# Helical minibinder against an S4 domain: substitutions across the interface

## The surface under the binder

The target is an RNA-binding S4 domain-containing protein from Brockia lithotrophica, and the binder is a 92-residue helical minibinder. Both the structures and the verdicts on binding described here are computed; none is measured.

Target sequence: MRLDKYLKEARVVKRRTVAKILCDAGKVRVDGRVAKAGLVLRGGEKVEVEYAGKRIRLLVGPPGGPPYLSREEERISPGEFGSHAGKGESLFAFGEEDTSSPF

Starting binder sequence: SEEEELEESMNDDEKLQYAMVMSDILMDEVRRMAKGKFSKKFIRKPMKRYRKNRRRARKVKKPGKMKLYREFKKTNREFRKLLRLIKKKMKQ

Backbone model:
């Protein structure tokens, strides 16, 4: 199943187009690596999505089974946001590391 | 107009989610590209509005979703203007 379709079926996003936007922006990781919207999921992967001040972690379910075996959601502080695309220093320029994010 | 057509096909919940996702992406880009080149005061007001919009999104009820969607869109337009200004300065 394509990652963009999966994110809609798992109800992370309401539209596949929004899933693609998140992937293109580096907001979606699969097994620790930034993933493209067209990545084919087989089941058992760890999907992580960051948007709207939260992080969603999914364990992808097997084919023909539930969309996920586990789902965790947490609110993220501004300091955690924006470091996942390998740009760990890009937000430091706005002052203190924790205050360098918009929150 | 492609973005306008997409948004026209969306219901209120979809519109709000779309605008919130765009707000996060644009905010991150503004902060990254302005790093070390712009005073924090230059981006302070749009960032304040973004934080306010995010707080309201946590508690928004159905009647308020379209008002909040419009606030996110306003903030997104401001971030896009900032990005254009930042890119122009980087070319000079």
């Amino acid at each position: 199943m394509r990652l963009d379709k999966y994110l809609k079926e798992a109800r992370v996003v309401k539209r596949r187009t929004v899933a693609k936007i998140l992937c293109d922006a580096g907001k979606v990781r699969v097994d620790g690596r930034v993933a493209k919207a067209g990545l084919v999921l087989r089941g058992g992967e760890k999907v992580e999505v960051e948007y709207a001040g939260k992080r969603i972690r999914l364990l992808v379910g097997p084919p023909g089974g539930p969309p996920y075996l586990s789902r965790e959601e947490e609110r993220i502080s501004p300091g955690e946001f924006g470091s996942h695309a390998g740009k760990g220093e890009s937000l430091f320029a706005f002052g203190e590391e924790d205050t360098s994010s918009p929150f | 107009s492609e973005e306008e057509e997409l948004e026209e096909s969306m219901n209120d919940d979809e519109k709000l989610q779309y605008a919130m996702v765009m707000s996060d992406i644009l905010m991150d880009e503004v902060r990254r590209m302005a790093k070390g080149k712009f005073s924090k005061k230059f981006i302070r007001k749009p960032m304040k509005r973004y934080r306010k919009n995010r707080r309201r999104a946590r508690k928004v009820k159905k009647p308020g979703k379209m008002k909040l969607y419009r606030e996110f869109k306003k903030t997104n337009r401001e971030f896009r203007k900032l990005l254009r200004l930042i890119k122009k300065k980087m070319k000079q």

The binder covers a compact patch of the target with two characters. One part is greasy: target residues Thr17, Val18, Ile21, Leu22 and Ala25 line up along helices. The other is polar and mostly basic: Val12, Val13, Lys14 and Arg15 form a loop, Lys27 and Ala52 sit in other loops, and Tyr51 and Arg75 lie on strands. In the starting model, the binder's helix 2 does most of the work. Its Tyr18, Val21 and Ile25 cover the greasy part, while Asp13, Glu14, Gln17 and Asp24 face the polar part. Helix 1 adds Leu6 and Ser9, and helix 3 adds Arg54 and Arg58. The starting design is the first baseline.

## The polar side of helix 2

Round 1 tests Gln17Glu. In the baseline, the Gln17 side chain hydrogen-bonds to the backbone of target Val12 and Lys14 and to Tyr51, and the residue packs against Val13 and Lys14. In this model, Gln17Glu appears to leave the binder much worse at binding the target, and the baseline stands. The variant has no reliably placed interface. Glutamate is similar in size but charged, so the likely loss is the neutral amide that suits this mixed set of partners.

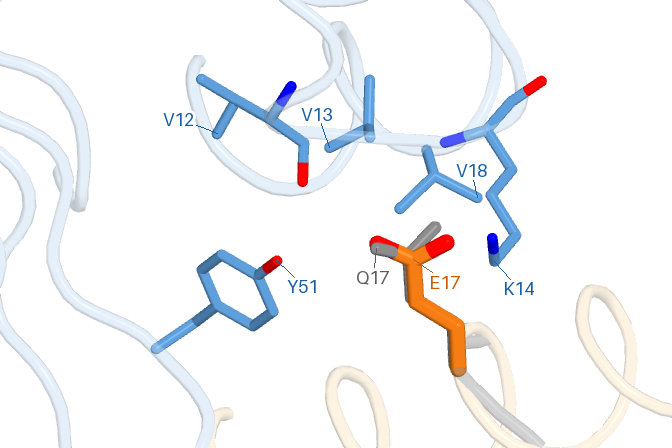
Gln17Glu laid onto the starting pose, with the old side chain in gray, the new one in orange and target residues Val12, Val13, Lys14, Val18 and Tyr51 in blue. The close-ups each come from a single predicted structure, whose polar contacts are dashed; a bond that most other predictions lack is treated as absent in the text.

Round 2 tests Asp13Asn. Asp13, at the start of helix 2, packs against target Lys14. Computationally, the binder carrying Asp13Asn binds far less favorably than the baseline, which is kept. The model again gives no dependable placement. Asparagine is nearly the same size but uncharged, so losing a negative charge beside a lysine is a plausible cause.

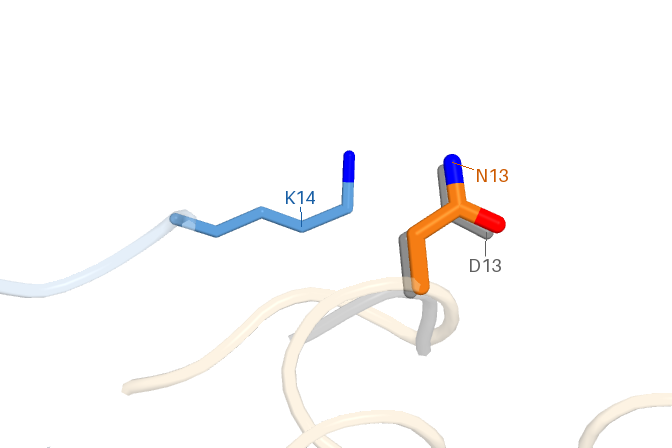
Asp13Asn laid onto the starting pose, with target residue Lys14.

Round 3 tests Asp24Leu. The Asp24 side chain hydrogen-bonds to the backbone of target Ala52. The Asp24Leu variant probably binds much less strongly, and it is not carried forward. No trustworthy pose emerges. Leucine cannot form that hydrogen bond, which may be what the interface misses.

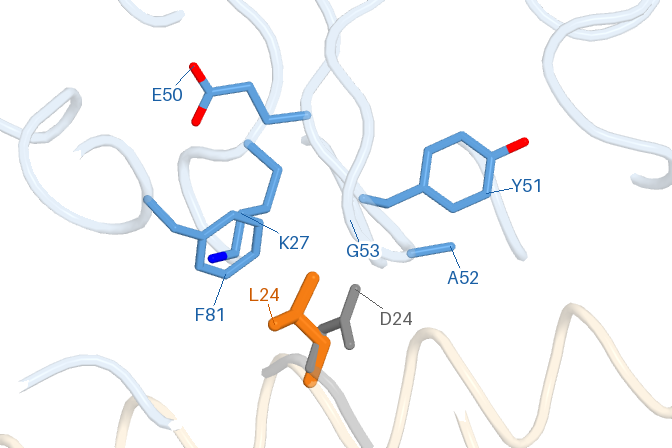
Asp24Leu laid onto the starting pose, with target residues including Lys27, Tyr51 and Ala52.

## Helix 3 and the approach to Arg15

Round 4 tests Met47Tyr, on helix 3. Met47 has no lasting contact with the target. In this model, Met47Tyr appears to leave the binder much worse at binding the target, so the baseline is unchanged. The binder settles in a different pose, yet Tyr47 gains no steady contact either. The contacts at this position do not explain the result.

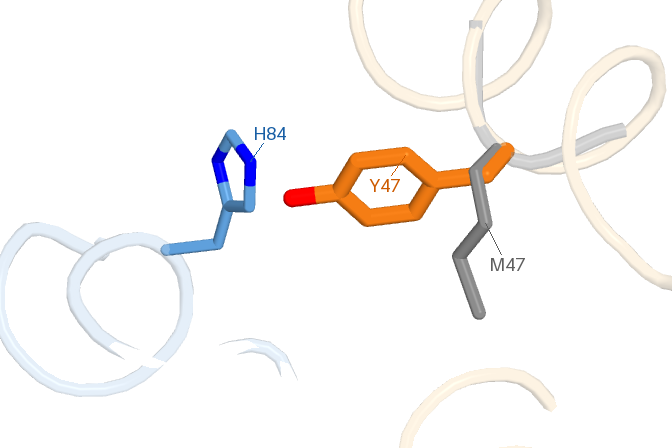
Met47Tyr with the old binder laid onto the new pose, and target residue His84.

Round 5 returns to position 17 with Gln17Ala, which removes the amide and most of the side chain that reaches Val12, Val13, Lys14 and Tyr51 on the target. Computationally, the binder carrying Gln17Ala binds far less favorably than the baseline, which stays in place. The interface is not reliably modelled. Alanine is too short and nonpolar to replace the side-chain hydrogen bonds, which fits the idea that the amide itself matters.

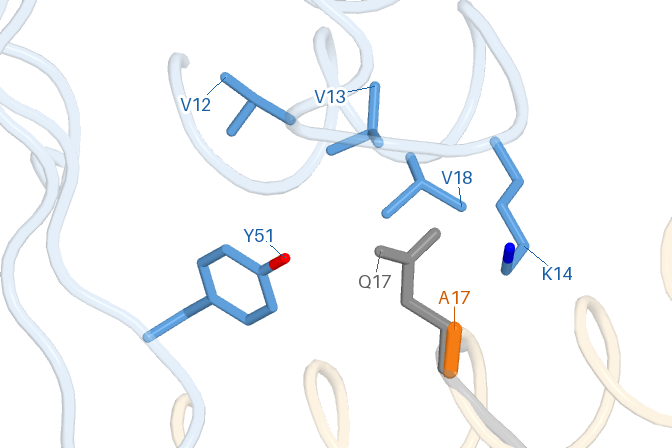
Gln17Ala laid onto the starting pose, with target residues Val12, Val13, Lys14, Val18 and Tyr51.

Round 6 tests Glu14Phe. Glu14 forms a salt bridge with target Arg15 and packs against both Arg15 and Lys14. The Glu14Phe variant probably binds much less strongly, and the baseline survives. Its placement is uncertain. Phenylalanine offers bulk but no charge, so it cannot pair with Arg15 as glutamate does.

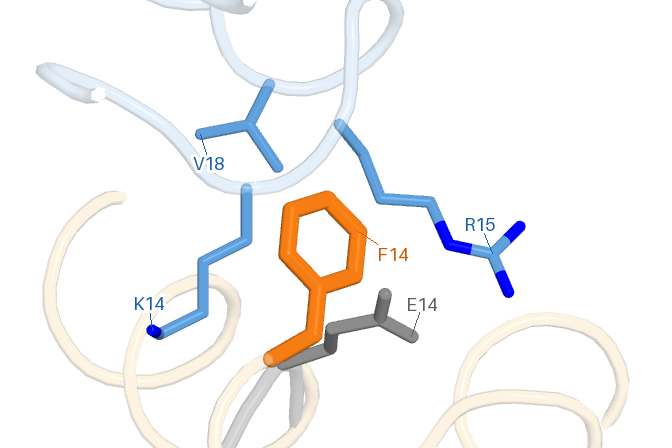
Glu14Phe laid onto the starting pose, with target residues Lys14, Arg15 and Val18.

Round 7 tests Ser9His, on helix 1. Ser9 is hydrogen-bonded to target Arg15, through its own backbone as well as in a second hydrogen bond. In this model, Ser9His appears to leave the binder much worse at binding the target, and serine is retained. The pose shifts, and His9 keeps only marginal contact with Arg15. Histidine is much larger than serine, so crowding is a reasonable guess.

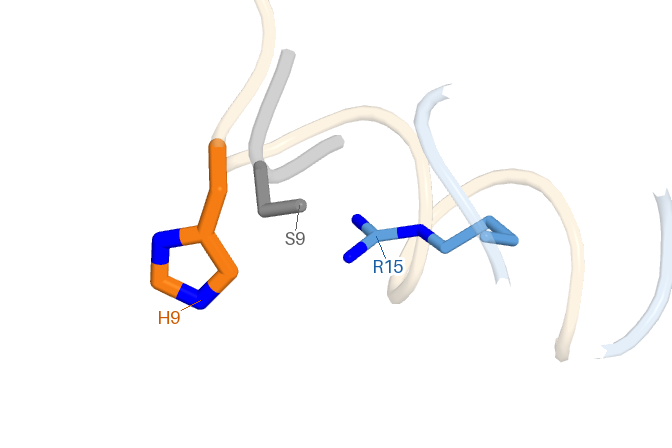
Ser9His with the old binder laid onto the new pose, and target residue Arg15.

Round 8 tests Arg32Tyr, on helix 2. Arg32 makes no steady contact with the target. Computationally, the binder carrying Arg32Tyr binds far less favorably than the baseline, which continues. The variant lacks a dependable pose, and with no contact to lose at this position, the cause stays open.

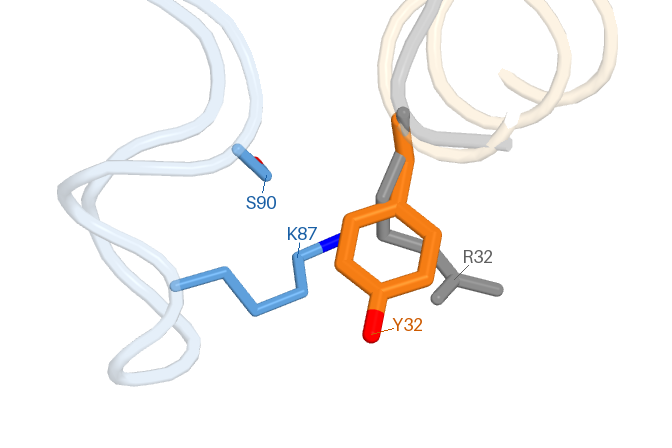
Arg32Tyr laid onto the starting pose, with target residues Lys87 and Ser90.

Round 9 tests Arg54Lys, on helix 3. Arg54 packs against target Ala52. The Arg54Lys variant probably binds much less strongly, and arginine stays. The interface is not confidently placed. Lysine preserves the positive charge, so charge alone seems insufficient; the larger arginine head group may cover this spot better.

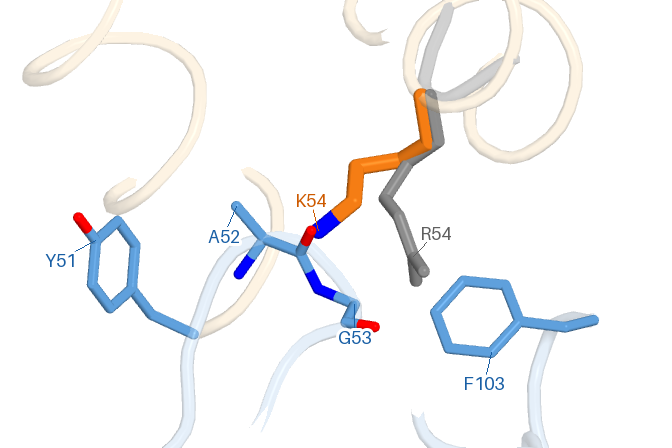
Arg54Lys laid onto the starting pose, with target residues Tyr51, Ala52, Gly53 and Phe103.

## The greasy face and its neighbors

Round 10 tests Val21Tyr. Val21 sits in the middle of helix 2 and packs against target Val18, Leu22 and Tyr51. In this model, Val21Tyr appears to leave the binder much worse at binding the target, and valine is kept. No reliable pose results. Tyrosine is far bulkier than valine, so it may simply not fit among these three neighbors.

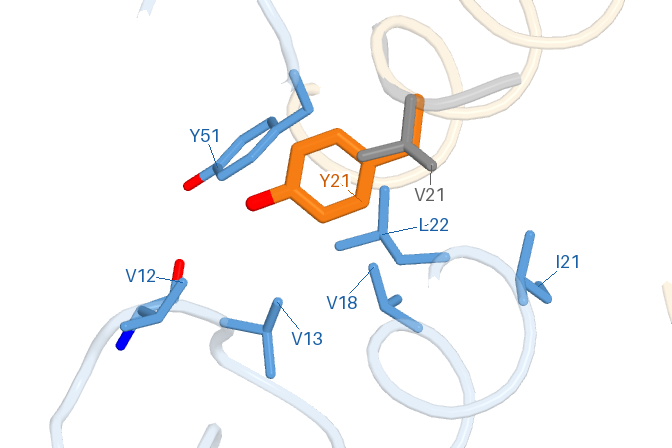
Val21Tyr laid onto the starting pose, with target residues including Val18, Ile21, Leu22 and Tyr51.

Round 11 tests Glu29Lys, on helix 2. Glu29 has no steady contact with the target, and the substitution reverses its charge. Computationally, the binder carrying Glu29Lys binds favorably compared with the baseline, and it becomes the new baseline. The pose shifts, but Lys29 does not steadily touch the target either, so the contacts give no direct reason for the gain.

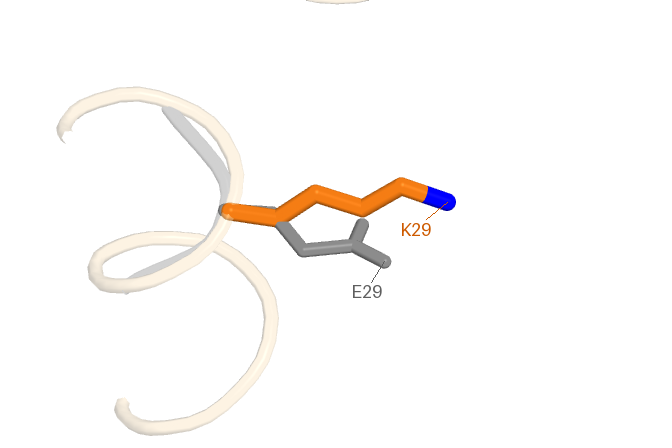
Glu29Lys with the old binder laid onto the new pose; no target residue is close enough to be drawn.

Round 12 adds Met10Glu to the design carrying Lys29. Met10 lies in the loop between helices 1 and 2 and packs against target Arg15. The Met10Glu variant probably binds much less strongly, and it is dropped. The pose shifts: Glu10 has no steady contact, Leu6 leaves Thr17, and Ser9 loses its hydrogen bonds to Arg15, while binder Met22 gains packing on Ile21. An acid might be expected to suit an arginine, but the charge does not make up for the lost methionine packing here.

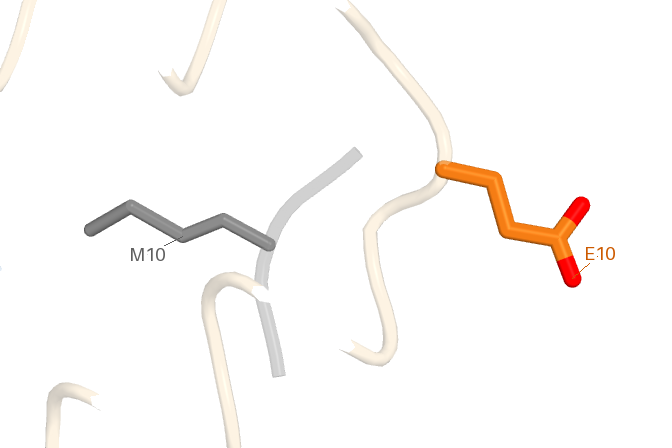
Met10Glu with the old binder laid onto the new pose; no target residue is close enough to be drawn.

Round 13 tests Tyr18His. Tyr18, on helix 2, packs against target Val18 and Ile21. In this model, Tyr18His appears to leave the binder much worse at binding the target, and tyrosine remains in the baseline. His18 still packs against Val18 but no longer against Ile21. The pose also shifts, costing Ser9 its backbone hydrogen bond to Arg15 and Arg58 its packing on Arg75. Histidine's smaller, more polar ring probably covers the greasy surface less well.

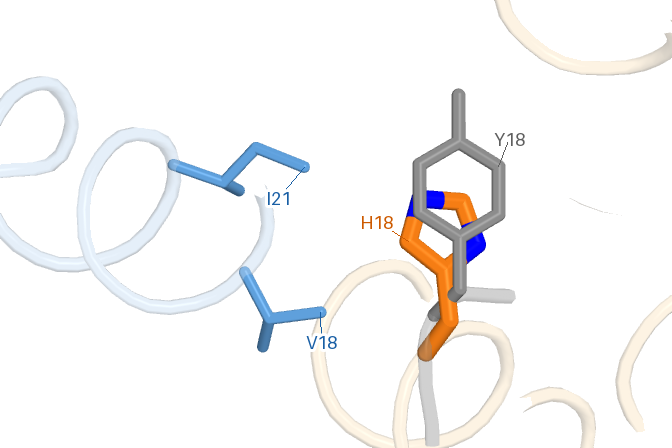
Tyr18His, with target residues Val18 and Ile21.

## Acidic positions and the buried side of helix 2

Round 14 tests Glu14Asp, which keeps the negative charge near target Lys14 and Arg15 on a shorter side chain. Computationally, the binder carrying Glu14Asp binds far less favorably than the baseline, which holds. Asp14 retains the salt bridge and packing with Arg15 but loses Lys14, and as the pose shifts, Asp13 loses Lys14 too. Charge therefore seems not to be enough; the reach of glutamate probably counts.

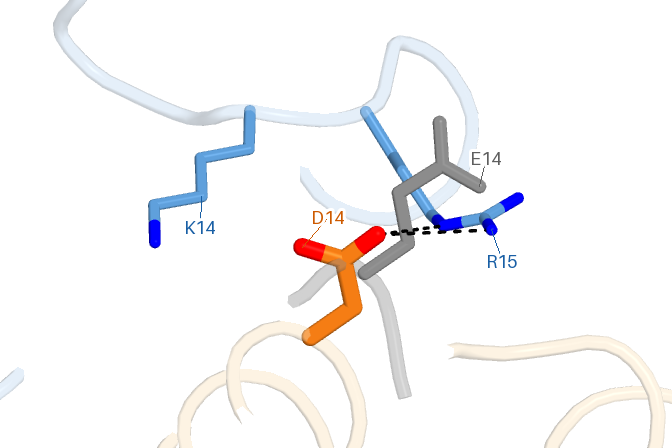
Glu14Asp, with target residues Lys14 and Arg15.

Round 15 tests Glu14Arg, which reverses the charge at the same position. The Glu14Arg variant probably binds much less strongly, and glutamate stays. The model finds no dependable placement. A positive side chain facing Lys14 and Arg15 would be expected to repel them.

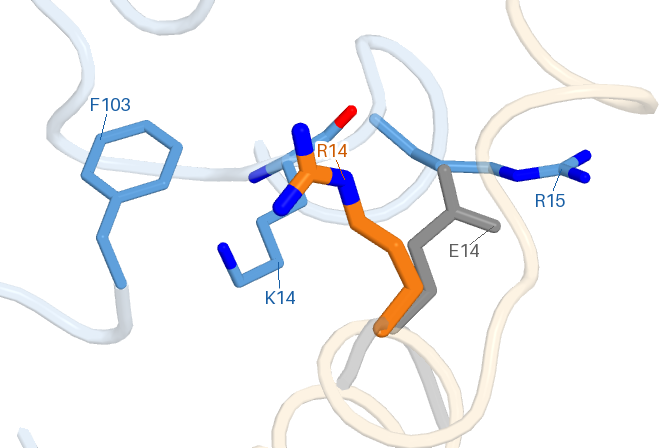
Glu14Arg laid onto the baseline pose, with target residues Lys14, Arg15 and Phe103.

Round 16 repeats Asp24Leu, now on the design with Lys29. Here Asp24 packs against target Tyr51 and Ala52 and hydrogen-bonds to the backbone of Ala52. In this model, Asp24Leu appears to leave the binder worse at binding the target, and it is set aside. Leu24 packs against Lys27 instead, and Gln17 gains packing on Tyr51 as the pose shifts. These contacts apparently do not repay the lost polar ones, since leucine has no group to replace them.

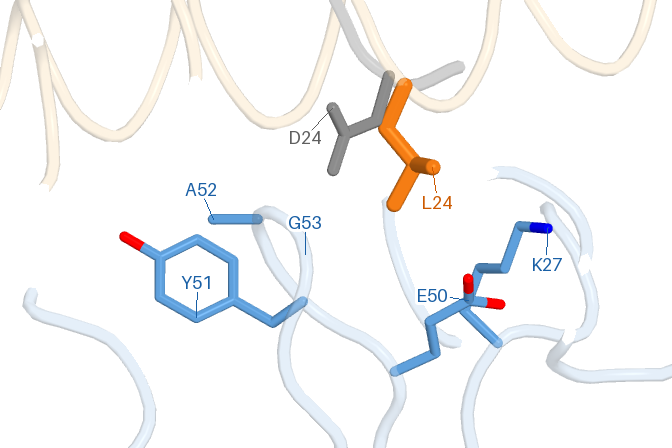
Asp24Leu, with target residues Lys27, Glu50, Tyr51, Ala52 and Gly53.

Round 17 tests Ser23Ala, on helix 2. Ser23 has no steady contact with the target. Computationally, the binder carrying Ser23Ala binds favorably compared with the baseline, and it is carried forward. Ala23 does not steadily touch the target either, but the pose shifts and neighboring Asp24 gains a salt bridge with target Lys27. That new charge pairing may contribute, though the link is only an inference.

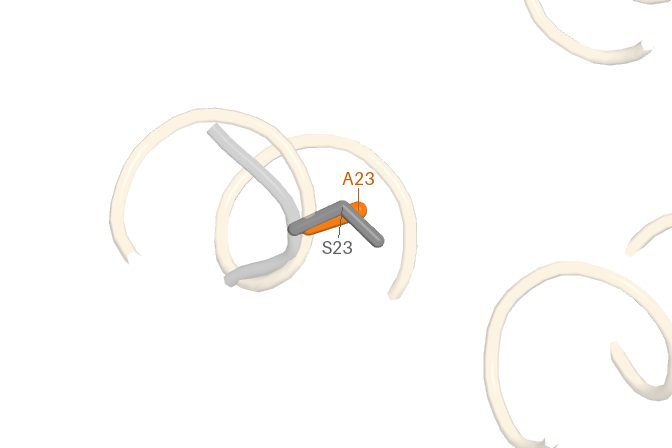
Ser23Ala; no target residue is close enough to be drawn.

## The best design

The overall best design carries Glu29Lys + Ser23Ala and is predicted to bind far better than the starting design. Its modelled interface is confident.

Final binder sequence: SEEEELEESMNDDEKLQYAMVMADILMDKVRRMAKGKFSKKFIRKPMKRYRKNRRRARKVKKPGKMKLYREFKKTNREFRKLLRLIKKKMKQ

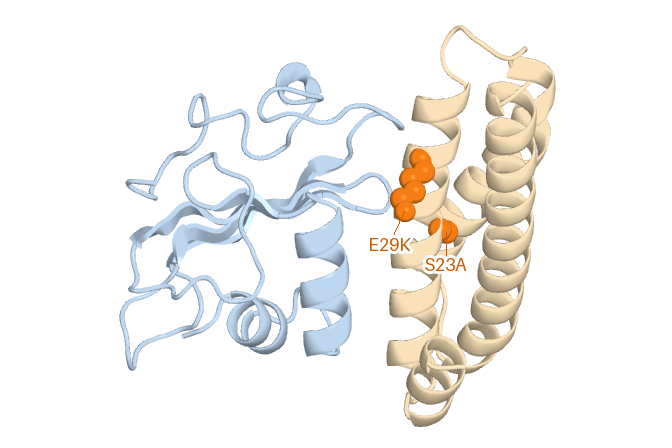
The whole final complex, with the target in pale blue, the binder in pale orange and the side chains that differ from the start as orange spheres.

## What this target wants from a binder

The predictions favor a helix that presents acids to the target's basic loops and greasy side chains to its helical face. Near Lys14 and Arg15, they favor glutamate at 14, where a shorter acid, an aromatic and a basic residue all fare much worse, and aspartate at 13, where only asparagine is tested. At 17 they favor a neutral amide that can reach the loop backbone and Tyr51; neither a charged nor a truncated replacement serves. At 24 they favor aspartate beside Ala52 and Lys27, with leucine losing on both backgrounds tried.

On the greasy side, tyrosine at 18 and compact valine at 21 are favored over the single alternative tried at each. The same caution applies to small Ser9 and to Met10 near Arg15, and to Arg54 over Ala52. The things to avoid are basic side chains facing Lys14 and Arg15, extra bulk at 9 or 21, and greasy replacements for the polar residues at 14, 17 and 24.

Positions without direct contact still matter in the model. Lysine at 29 and alanine at 23 are predicted to help, while tyrosine at 32 or 47 is predicted to hurt, and the contacts explain these effects only partly or not at all.